Side-chain swaps in an antibody Fv against ribosomal protein eL31

The target was large ribosomal subunit protein eL31 from unclassified Candidatus Bathyarchaeota: MSGEETSEERVITINLKRIWEYSGRVRAPKAVRFVREQAARHLKTNPENVKIDEELNRYIWSRGLKHPPRKVRVKAERTEEDMYVLKLAG

The starting Fv, its heavy (HC) and light (LC) chains each numbered sequentially, was: VH: EVQLVQSGAEVKKPGASVKVSCKASGYTIDYQGTHWVRQAPGQGLEWIGGIIPKPRITKYRQKFQGRVTMTADTSTSTVYMELSSLRSEDTAVYYCARFGDDDDDDDPVLGFDVWGQGTLVTVSS VL: DVQVTQSPSSLSASVGDRVTITCRSSQSVDPDNGYNTLSWYLHKPGKAPQLLIYEISNRASGVPDRFSGSGSGTDFTLTISSLQPEDFATYYCMQEYAFTATFGQGTKVEIK

Computed backbone of the complex, before any changes:
């Protein structure tokens, strides 16, 4: 991967079907964590360096605790060398 | 029995605020979306916003941003909507509604399946 | 911002008629993502709205089978196969996406 200066946002599709294997009582928070972890893997950074923006968090939670989306498309915006904010790509 | 019961009708002057309550029974509000929808006389249904009490997620329609605040008291199973700087155009029936059931299945009802009875707010000078 | 437009704004029909109401959204409902939903409501004066159809085509509990929903992408339809006297009401479609709900402007159905 070249340096940061690319102007185009990278879209990442994250499959959340595995989250539905867990008890409903934990699904939405596990989905948020899983999104951060999968994005961090794609971006070659630590999950601690990946933030979820408010709209993406609302999207994951919009159907309540037990019913997160089965997948989500996100776009990562680099804020510093190893730091990213994830936004909903639609 | 799943039920939403709202506070009674209000009469307000322009510039005042109103706070409408919505008490849930038969389910927990903590992790579900409770939304507010209004209908002014002669108008259609208009979404105002919603709240999930935990982890405390709110979203308001842009035209109400800055004038509306939604809160919840999970110990009393009650959601509140406060609308400030009232105008005559805010005269409407205000409804609370649950989005989606909270059943522990993988095929939920994805819509406003339970509604409060409505609260008339009249703003007149 | 999602925009939802219904057609027609009003209609008159006789008991037994087939009635079709359309709903058009500026944002596609993508069944592969499952991220947004399209639902239909009935609203009578003095009563709370009532859910008729959720996720495009699923009838809510207790809704008669003369009501059906269909559509995909941006275009959706509510059909009443044989209009009954109690079906006089205003009908709304609504799209939910990312914790945001958008109602159509409504269709008033009057019985002749």
């Amino acid at each position: 991967m070249s340096g940061e200066e690319t102007s185009e946002e990278r879209v990442i599709t994250i499959n959340l079907k595995r989250i539905w294997e867990y008890s409903g009582r934990v699904r939405a928070p596990k989905a948020v964590r899983f999104v951060r972890e999968q994005a961090a893997r794609h971006l070659k950074t630590n999950p601690e360096n990946v933030k979820i923006d408010e709209e993406l968090n609302r999207y994951i939670w919009s159907r309540g605790l037990k019913h997160p989306p089965r997948k989500v498309r996100v776009k990562a915006e680099r804020t510093e060398e190893d730091m990213y904010v994830l936004k909903l790509a639609g | 029995e799943v039920q939403l019961v709202q506070s009674g009708a209000e009469v307000k002057k322009p510039g005042a605020s109103v706070k409408v309550s919505c008490k849930a029974s038969g389910y927990t509000i903590d992790y579900q979306g409770t939304h507010w929808v209004r209908q002014a006389p002669g108008q259609g249904l208009e979404w105002i916003g919603g709240i999930i009490p935990k982890p405390r997620i709110t979203k308001y329609r842009q035209k109400f941003q800055g004038r509306v605040t939604m809160t919840a008291d999970t110990s009393t199973s009650t959601v509140y909507m406060e609308l400030s700087s009232l105008r005559s155009e805010d005269t409407a029936v205000y409804y609370c509604a649950r989005f989606g059931d909270d059943d522990d299945d993988d095929d939920p009802v994805l819509g406003f399946d339970v509604w409060g009875q409505g609260t008339l707010v009249t703003v007149s000078s | 911002d999602v925009q939802v437009t219904q057609s027609p704004s009003s209609l008159s029909a006789s008991v037994g008629d087939r009635v079709t109401i359309t709903c058009r959204s500026s944002q596609s409902v993508d069944p592969d993502n499952g991220y947004n939903t399209l639902s239909w409501y009935l609203h009578k004066p003095g009563k709370a709205p009532q859910l008729l159809i959720y996720e495009i085509s699923n009838r809510a509990s207790g809704v008669p089978d003369r009501f059906s929903g269909s559509g995909s992408g941006t275009d959706f339809t509510l059909t009443i196969s044989s209009l009954q006297p109690e079906d006089f009401a205003t009908y709304y479609c609504m799209q939910e996406y990312a914790f945001t709900a958008t109602f159509g402007q409504g269709t008033k159905v009057e019985i002749k």

All structures and binding effects described here were predicted by computation, and none was measured at the bench.

Due to HC p.Asp106Met, the predicted interaction was neither reinforced nor undermined. Both side chains at this CDR-H3 position lay against target Trp20, and the methionine's backbone added a hydrogen bond to target Arg70. The extra bond brought no evident benefit, so the starting design remained the parent.

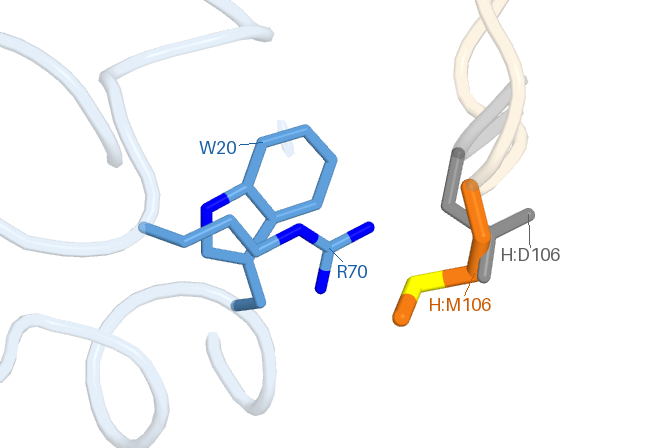
HC p.Asp106Met, with the old side chain in gray, the new in orange, and target Trp20 and Arg70 in blue. The close-ups each come from a single predicted structure, whose polar contacts are dashed; a bond that most other predictions lack is treated as absent in the text.

Binding-wise, the HC p.Ile57Val mutant was predicted to be impaired. In CDR-H2, isoleucine had touched both Arg58 and Trp61 of the target, whereas valine, one carbon smaller, reached only Arg58. Lost nonpolar contact with the tryptophan was the likely cost, and isoleucine stayed.

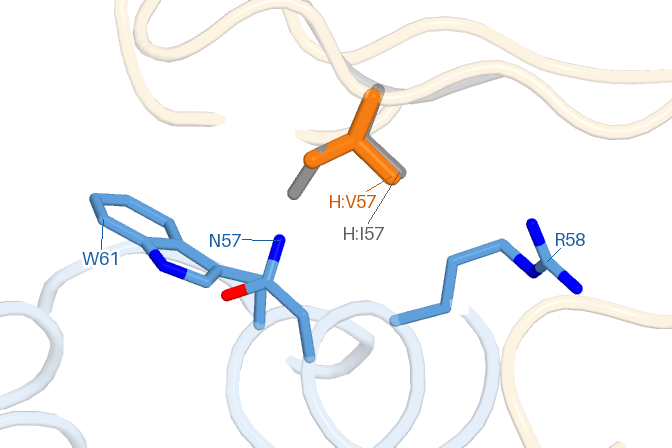
HC p.Ile57Val beside target Asn57, Arg58 and Trp61.

Predicted affinity after LC p.Phe99Ser was reduced. The CDR-L3 phenylalanine had rested on target Arg58 and Ser62, and the mutant could not be placed reliably on the target. A small polar serine probably could not cover that surface, and the swap was dropped.

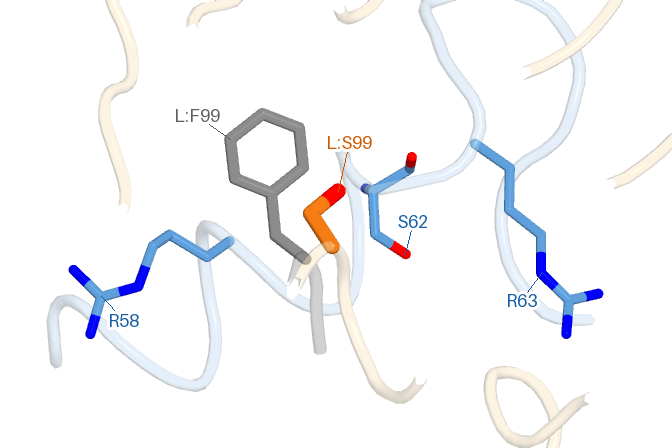
LC p.Phe99Ser laid onto the parent's pose, with target Arg58, Ser62 and Arg63.

What HC p.Gln32Arg/HC p.Pro55Arg/LC p.Gly34Leu produced was far weaker predicted binding. HC Gln32 had only grazed the target's Arg63 to Leu65 stretch, but HC Pro55 had sat on target Trp61, and the LC Gly34 backbone had hydrogen-bonded to target Arg63. The discarded mutant had no dependable bound structure. Added bulk, or positive charge near a basic surface, may have hurt, but no single swap could be blamed.

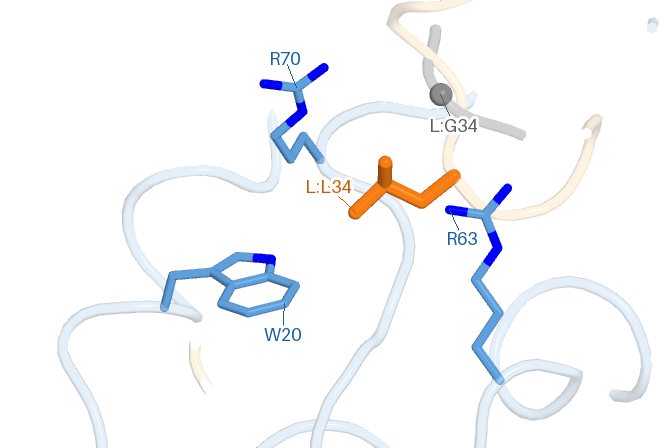
LC p.Gly34Leu laid onto the parent's pose, with target Trp20, Arg63 and Arg70.

The computed outcome of HC p.Lys54Tyr for engagement of the target was essentially no change. Either residue merely brushed target Trp61, suggesting a peripheral position in CDR-H2. Although HC Phe99 gained contact with target Arg63, the parent was retained.

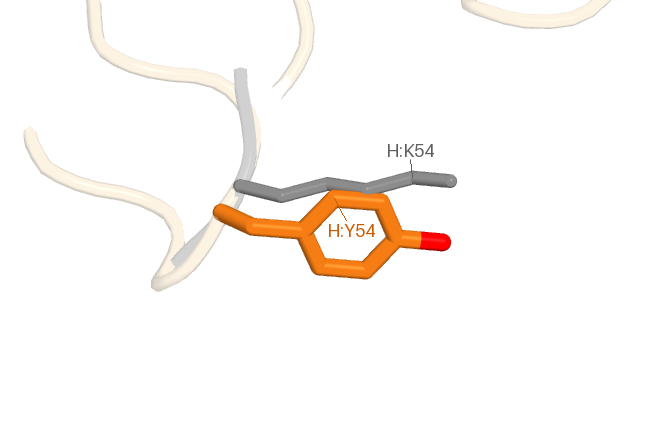
HC p.Lys54Tyr, with no target residue near enough to draw.

Due to HC p.Leu110Phe, the modelled interaction was reinforced. The CDR-H3 leucine had touched target Arg63, and phenylalanine reached His67 as well, plausibly because a broad aromatic ring suits the flat groups of arginine and histidine. HC Asp102 now met target Gly64 and bonded to the target's Lys66 backbone through its side chain, giving up a bond from its own backbone. LC Asn33 gained a hydrogen bond to target Tyr59, while HC Asp104 left Lys66. This mutant became the parent.

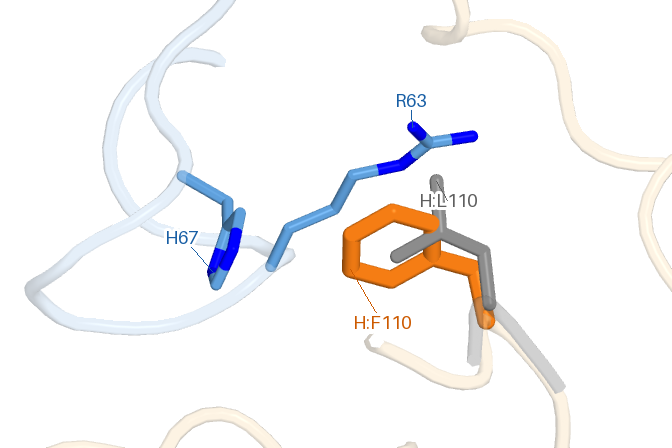
HC p.Leu110Phe beside target Arg63 and His67.

Binding-wise, the LC p.Ala98Met mutant was severely impaired in the prediction. Alanine had sat against target Tyr59, and methionine extended to Glu55 and Leu88 too, while LC Thr37 met target Arg63. However, LC Tyr97 lost target Leu88, LC Tyr35 lost target Pro69, and HC Tyr31 lost its backbone hydrogen bond with target Leu65. The long side chain apparently made its contacts at the expense of others, and it was rejected.

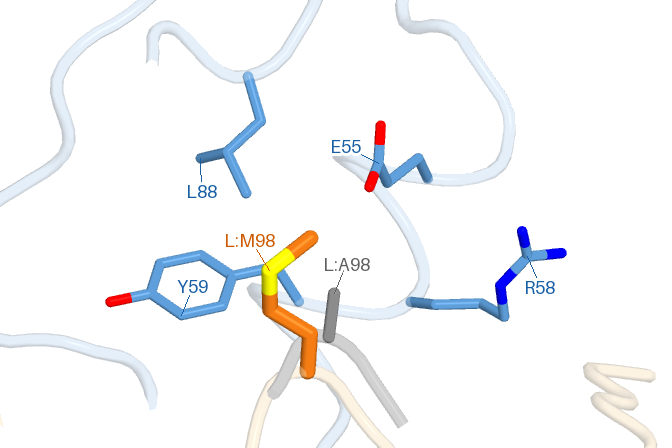
LC p.Ala98Met among target Glu55, Arg58, Tyr59 and Leu88.

Expected affinity after HC p.Asp102Ser was about the same. The CDR-H3 aspartate had made packing contacts and hydrogen bonds along the target loop from Gly64 to His67, whereas serine offered only a backbone hydrogen bond to His67. Perhaps those polar contacts had barely repaid the cost of stripping water from a carboxylate. The parent stood.

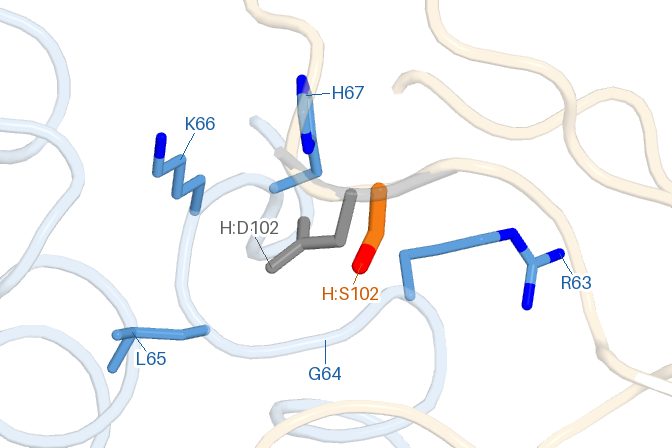
HC p.Asp102Ser beside the target loop from Arg63 to His67.

What LC p.Asn33Val/p.Tyr97Val/p.Ala98Gly produced was much weaker modelled binding. LC Val33 could not supply asparagine's hydrogen bond to target Tyr59, LC Val97 lost tyrosine's contact with target Leu88, and LC Gly98 only skimmed Tyr59, where alanine had packed. Every swap removed something, so their shares of the loss were unknown. None was kept.

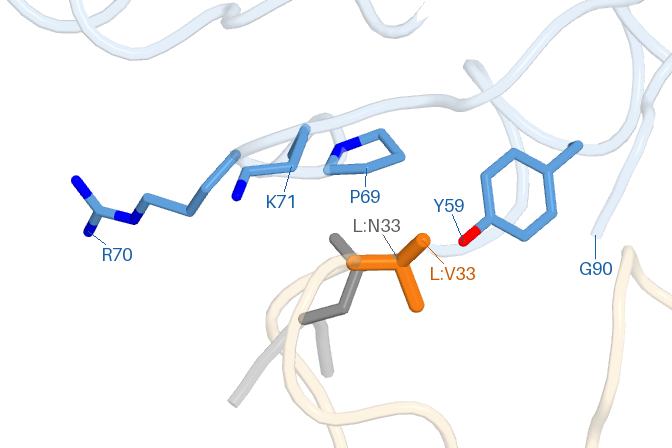
LC p.Asn33Val with target Tyr59, Pro69, Arg70, Lys71 and Gly90.

The predicted outcome of LC p.Asp32Leu for target engagement was an improvement. The CDR-L1 aspartate had made no lasting contact, but leucine lay along the target strand at Lys71, Val72 and Arg73. Lysine and arginine carry their charges on hydrocarbon stems, which may explain why a nonpolar residue suited this basic stretch. LC Asp30 also gained packing and a hydrogen bond with target Tyr59, and LC Asn33 replaced LC Tyr35 against target Pro69. The swap was carried forward.

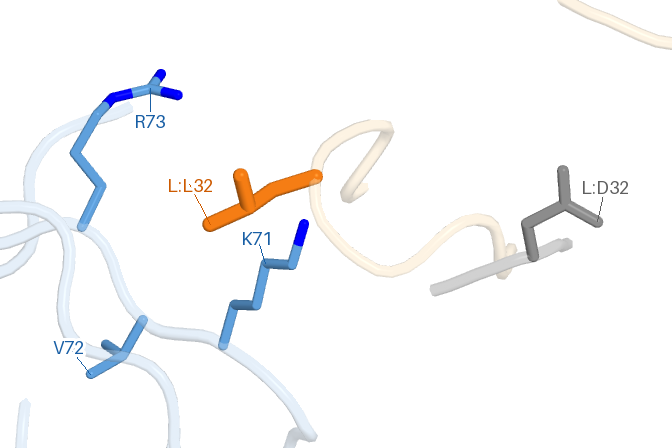
LC p.Asp32Leu with target Lys71, Val72 and Arg73, the old binder laid onto the new pose.

Due to HC p.Gly33Arg/LC p.Glu96Asp/LC p.Phe99Met, the computed interaction was strengthened. Where glycine had made no stable contact, HC Arg33 in CDR-H1 pressed against target Ser62 and hydrogen-bonded to its backbone. LC Asp96 gave up glutamate's faint touch on that serine. LC Met99 preserved phenylalanine's contacts with target Arg58 and Ser62, and LC Ala98 gained Arg58. The new arginine was a plausible contributor, though it was never tested alone. All three swaps entered the parent.

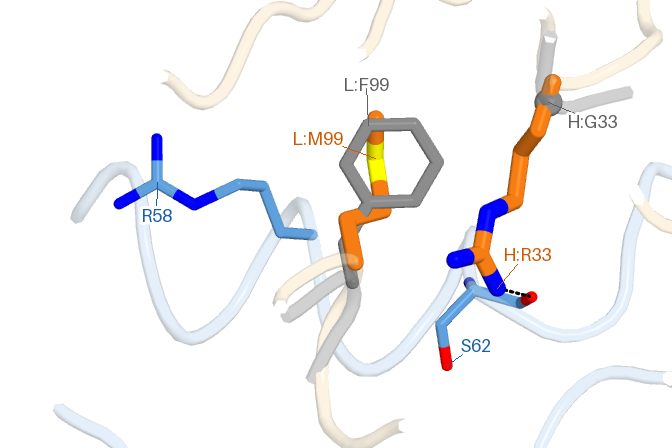
LC p.Phe99Met and HC p.Gly33Arg beside target Arg58 and Ser62.

Binding-wise, the HC p.Asp102Leu/LC p.Asn33Asp/LC p.Ala98Val mutant was modelled as impaired. HC Leu102 touched target Arg63 and Gly64 and bonded through its backbone to His67, but lost the bonds to Leu65 and Lys66. LC Asp33 still bonded to target Tyr59 but lost Pro69 and the Arg70 and Lys71 backbone, possibly because aspartate lacks asparagine's donor group. LC Val98 kept alanine's partners. Elsewhere, HC Phe110 left target His67 and LC Asp30 left target Tyr59. The causes could not be separated, and the parent stayed.

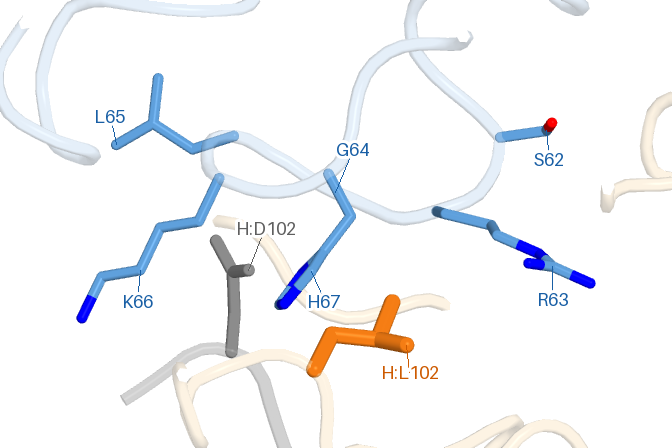
HC p.Asp102Leu beside target residues Ser62 to His67.

Predicted affinity after HC p.Pro55Lys/p.Asp102Leu/p.Phe110Gly was greatly reduced. The replaced residues had engaged target Trp61 and the loop from Arg63 to His67, and no trustworthy complex emerged without them. Removing several supports together probably explained the result, and the mutant was set aside.

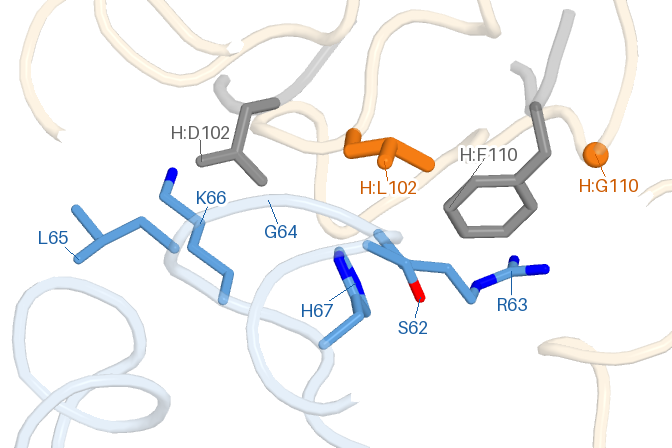
HC p.Asp102Leu/p.Phe110Gly with target residues Ser62 to His67.

What LC p.Ala98Ile produced was practically unaltered computed binding. Isoleucine retained target Arg58 and Tyr59 and added Glu55, while LC Tyr97 lost target Tyr59 and Leu88. As with methionine, enlargement seemed to displace a neighbour, although with this side chain and this parent the trade came out even. Alanine was retained.

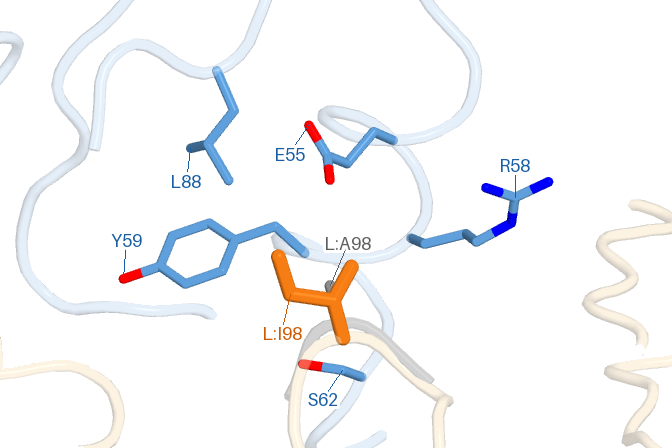
LC p.Ala98Ile among target Glu55, Arg58, Tyr59, Ser62 and Leu88.

The outcome of HC p.Pro108Gly for target engagement was a predicted loss. The proline ring had leaned on target His67, which glycine scarcely reached. Glycine may also have loosened CDR-H3, making its bound shape costlier to adopt. The swap was not kept.

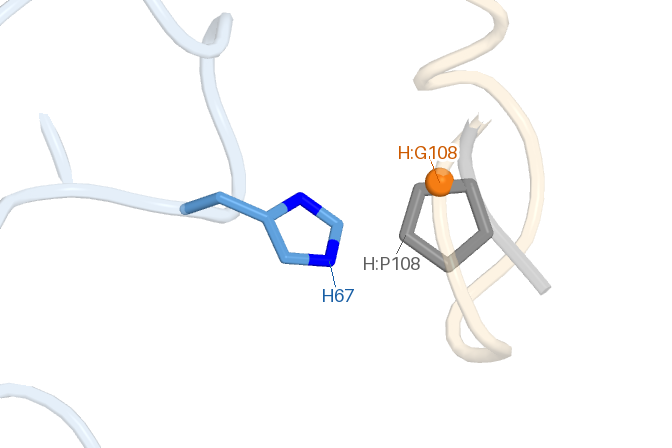
HC p.Pro108Gly beside target His67.

The best design combined HC p.Gly33Arg/p.Leu110Phe with LC p.Asp32Leu/p.Glu96Asp/p.Phe99Met and was predicted to bind far better than the start. Its sequence was: VH: EVQLVQSGAEVKKPGASVKVSCKASGYTIDYQRTHWVRQAPGQGLEWIGGIIPKPRITKYRQKFQGRVTMTADTSTSTVYMELSSLRSEDTAVYYCARFGDDDDDDDPVFGFDVWGQGTLVTVSS VL: DVQVTQSPSSLSASVGDRVTITCRSSQSVDPLNGYNTLSWYLHKPGKAPQLLIYEISNRASGVPDRFSGSGSGTDFTLTISSLQPEDFATYYCMQDYAMTATFGQGTKVEIK

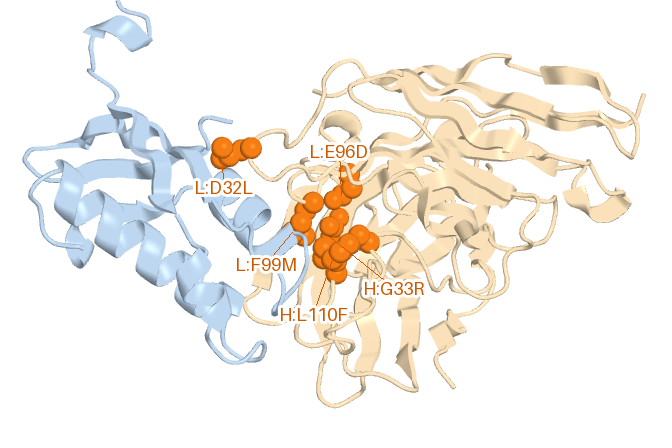
The final complex, with the target in pale blue, the binder in pale orange and the side chains that differ from the start as orange spheres.

Against this target, the predictions favored close packing, even on basic surfaces. On the target helix bearing Arg58, Tyr59, Trp61 and Ser62, they favored isoleucine over valine at HC 57 and a sizeable nonpolar residue at LC 99, supported by HC Tyr31, Ile52 and Pro55 and by LC Tyr97. HC Arg33 reached the helix backbone as part of a favorable combination. The target loop at Arg63 and His67 was best served by an aromatic ring at HC 110 and proline at HC 108, and the strand from Lys71 to Arg73 by leucine at LC 32, beside the hydrogen-bonding LC Asn33. The predictions argued against trimming the packing side chains to much smaller ones, against methionine at LC 98, and against disrupting several established contacts at once.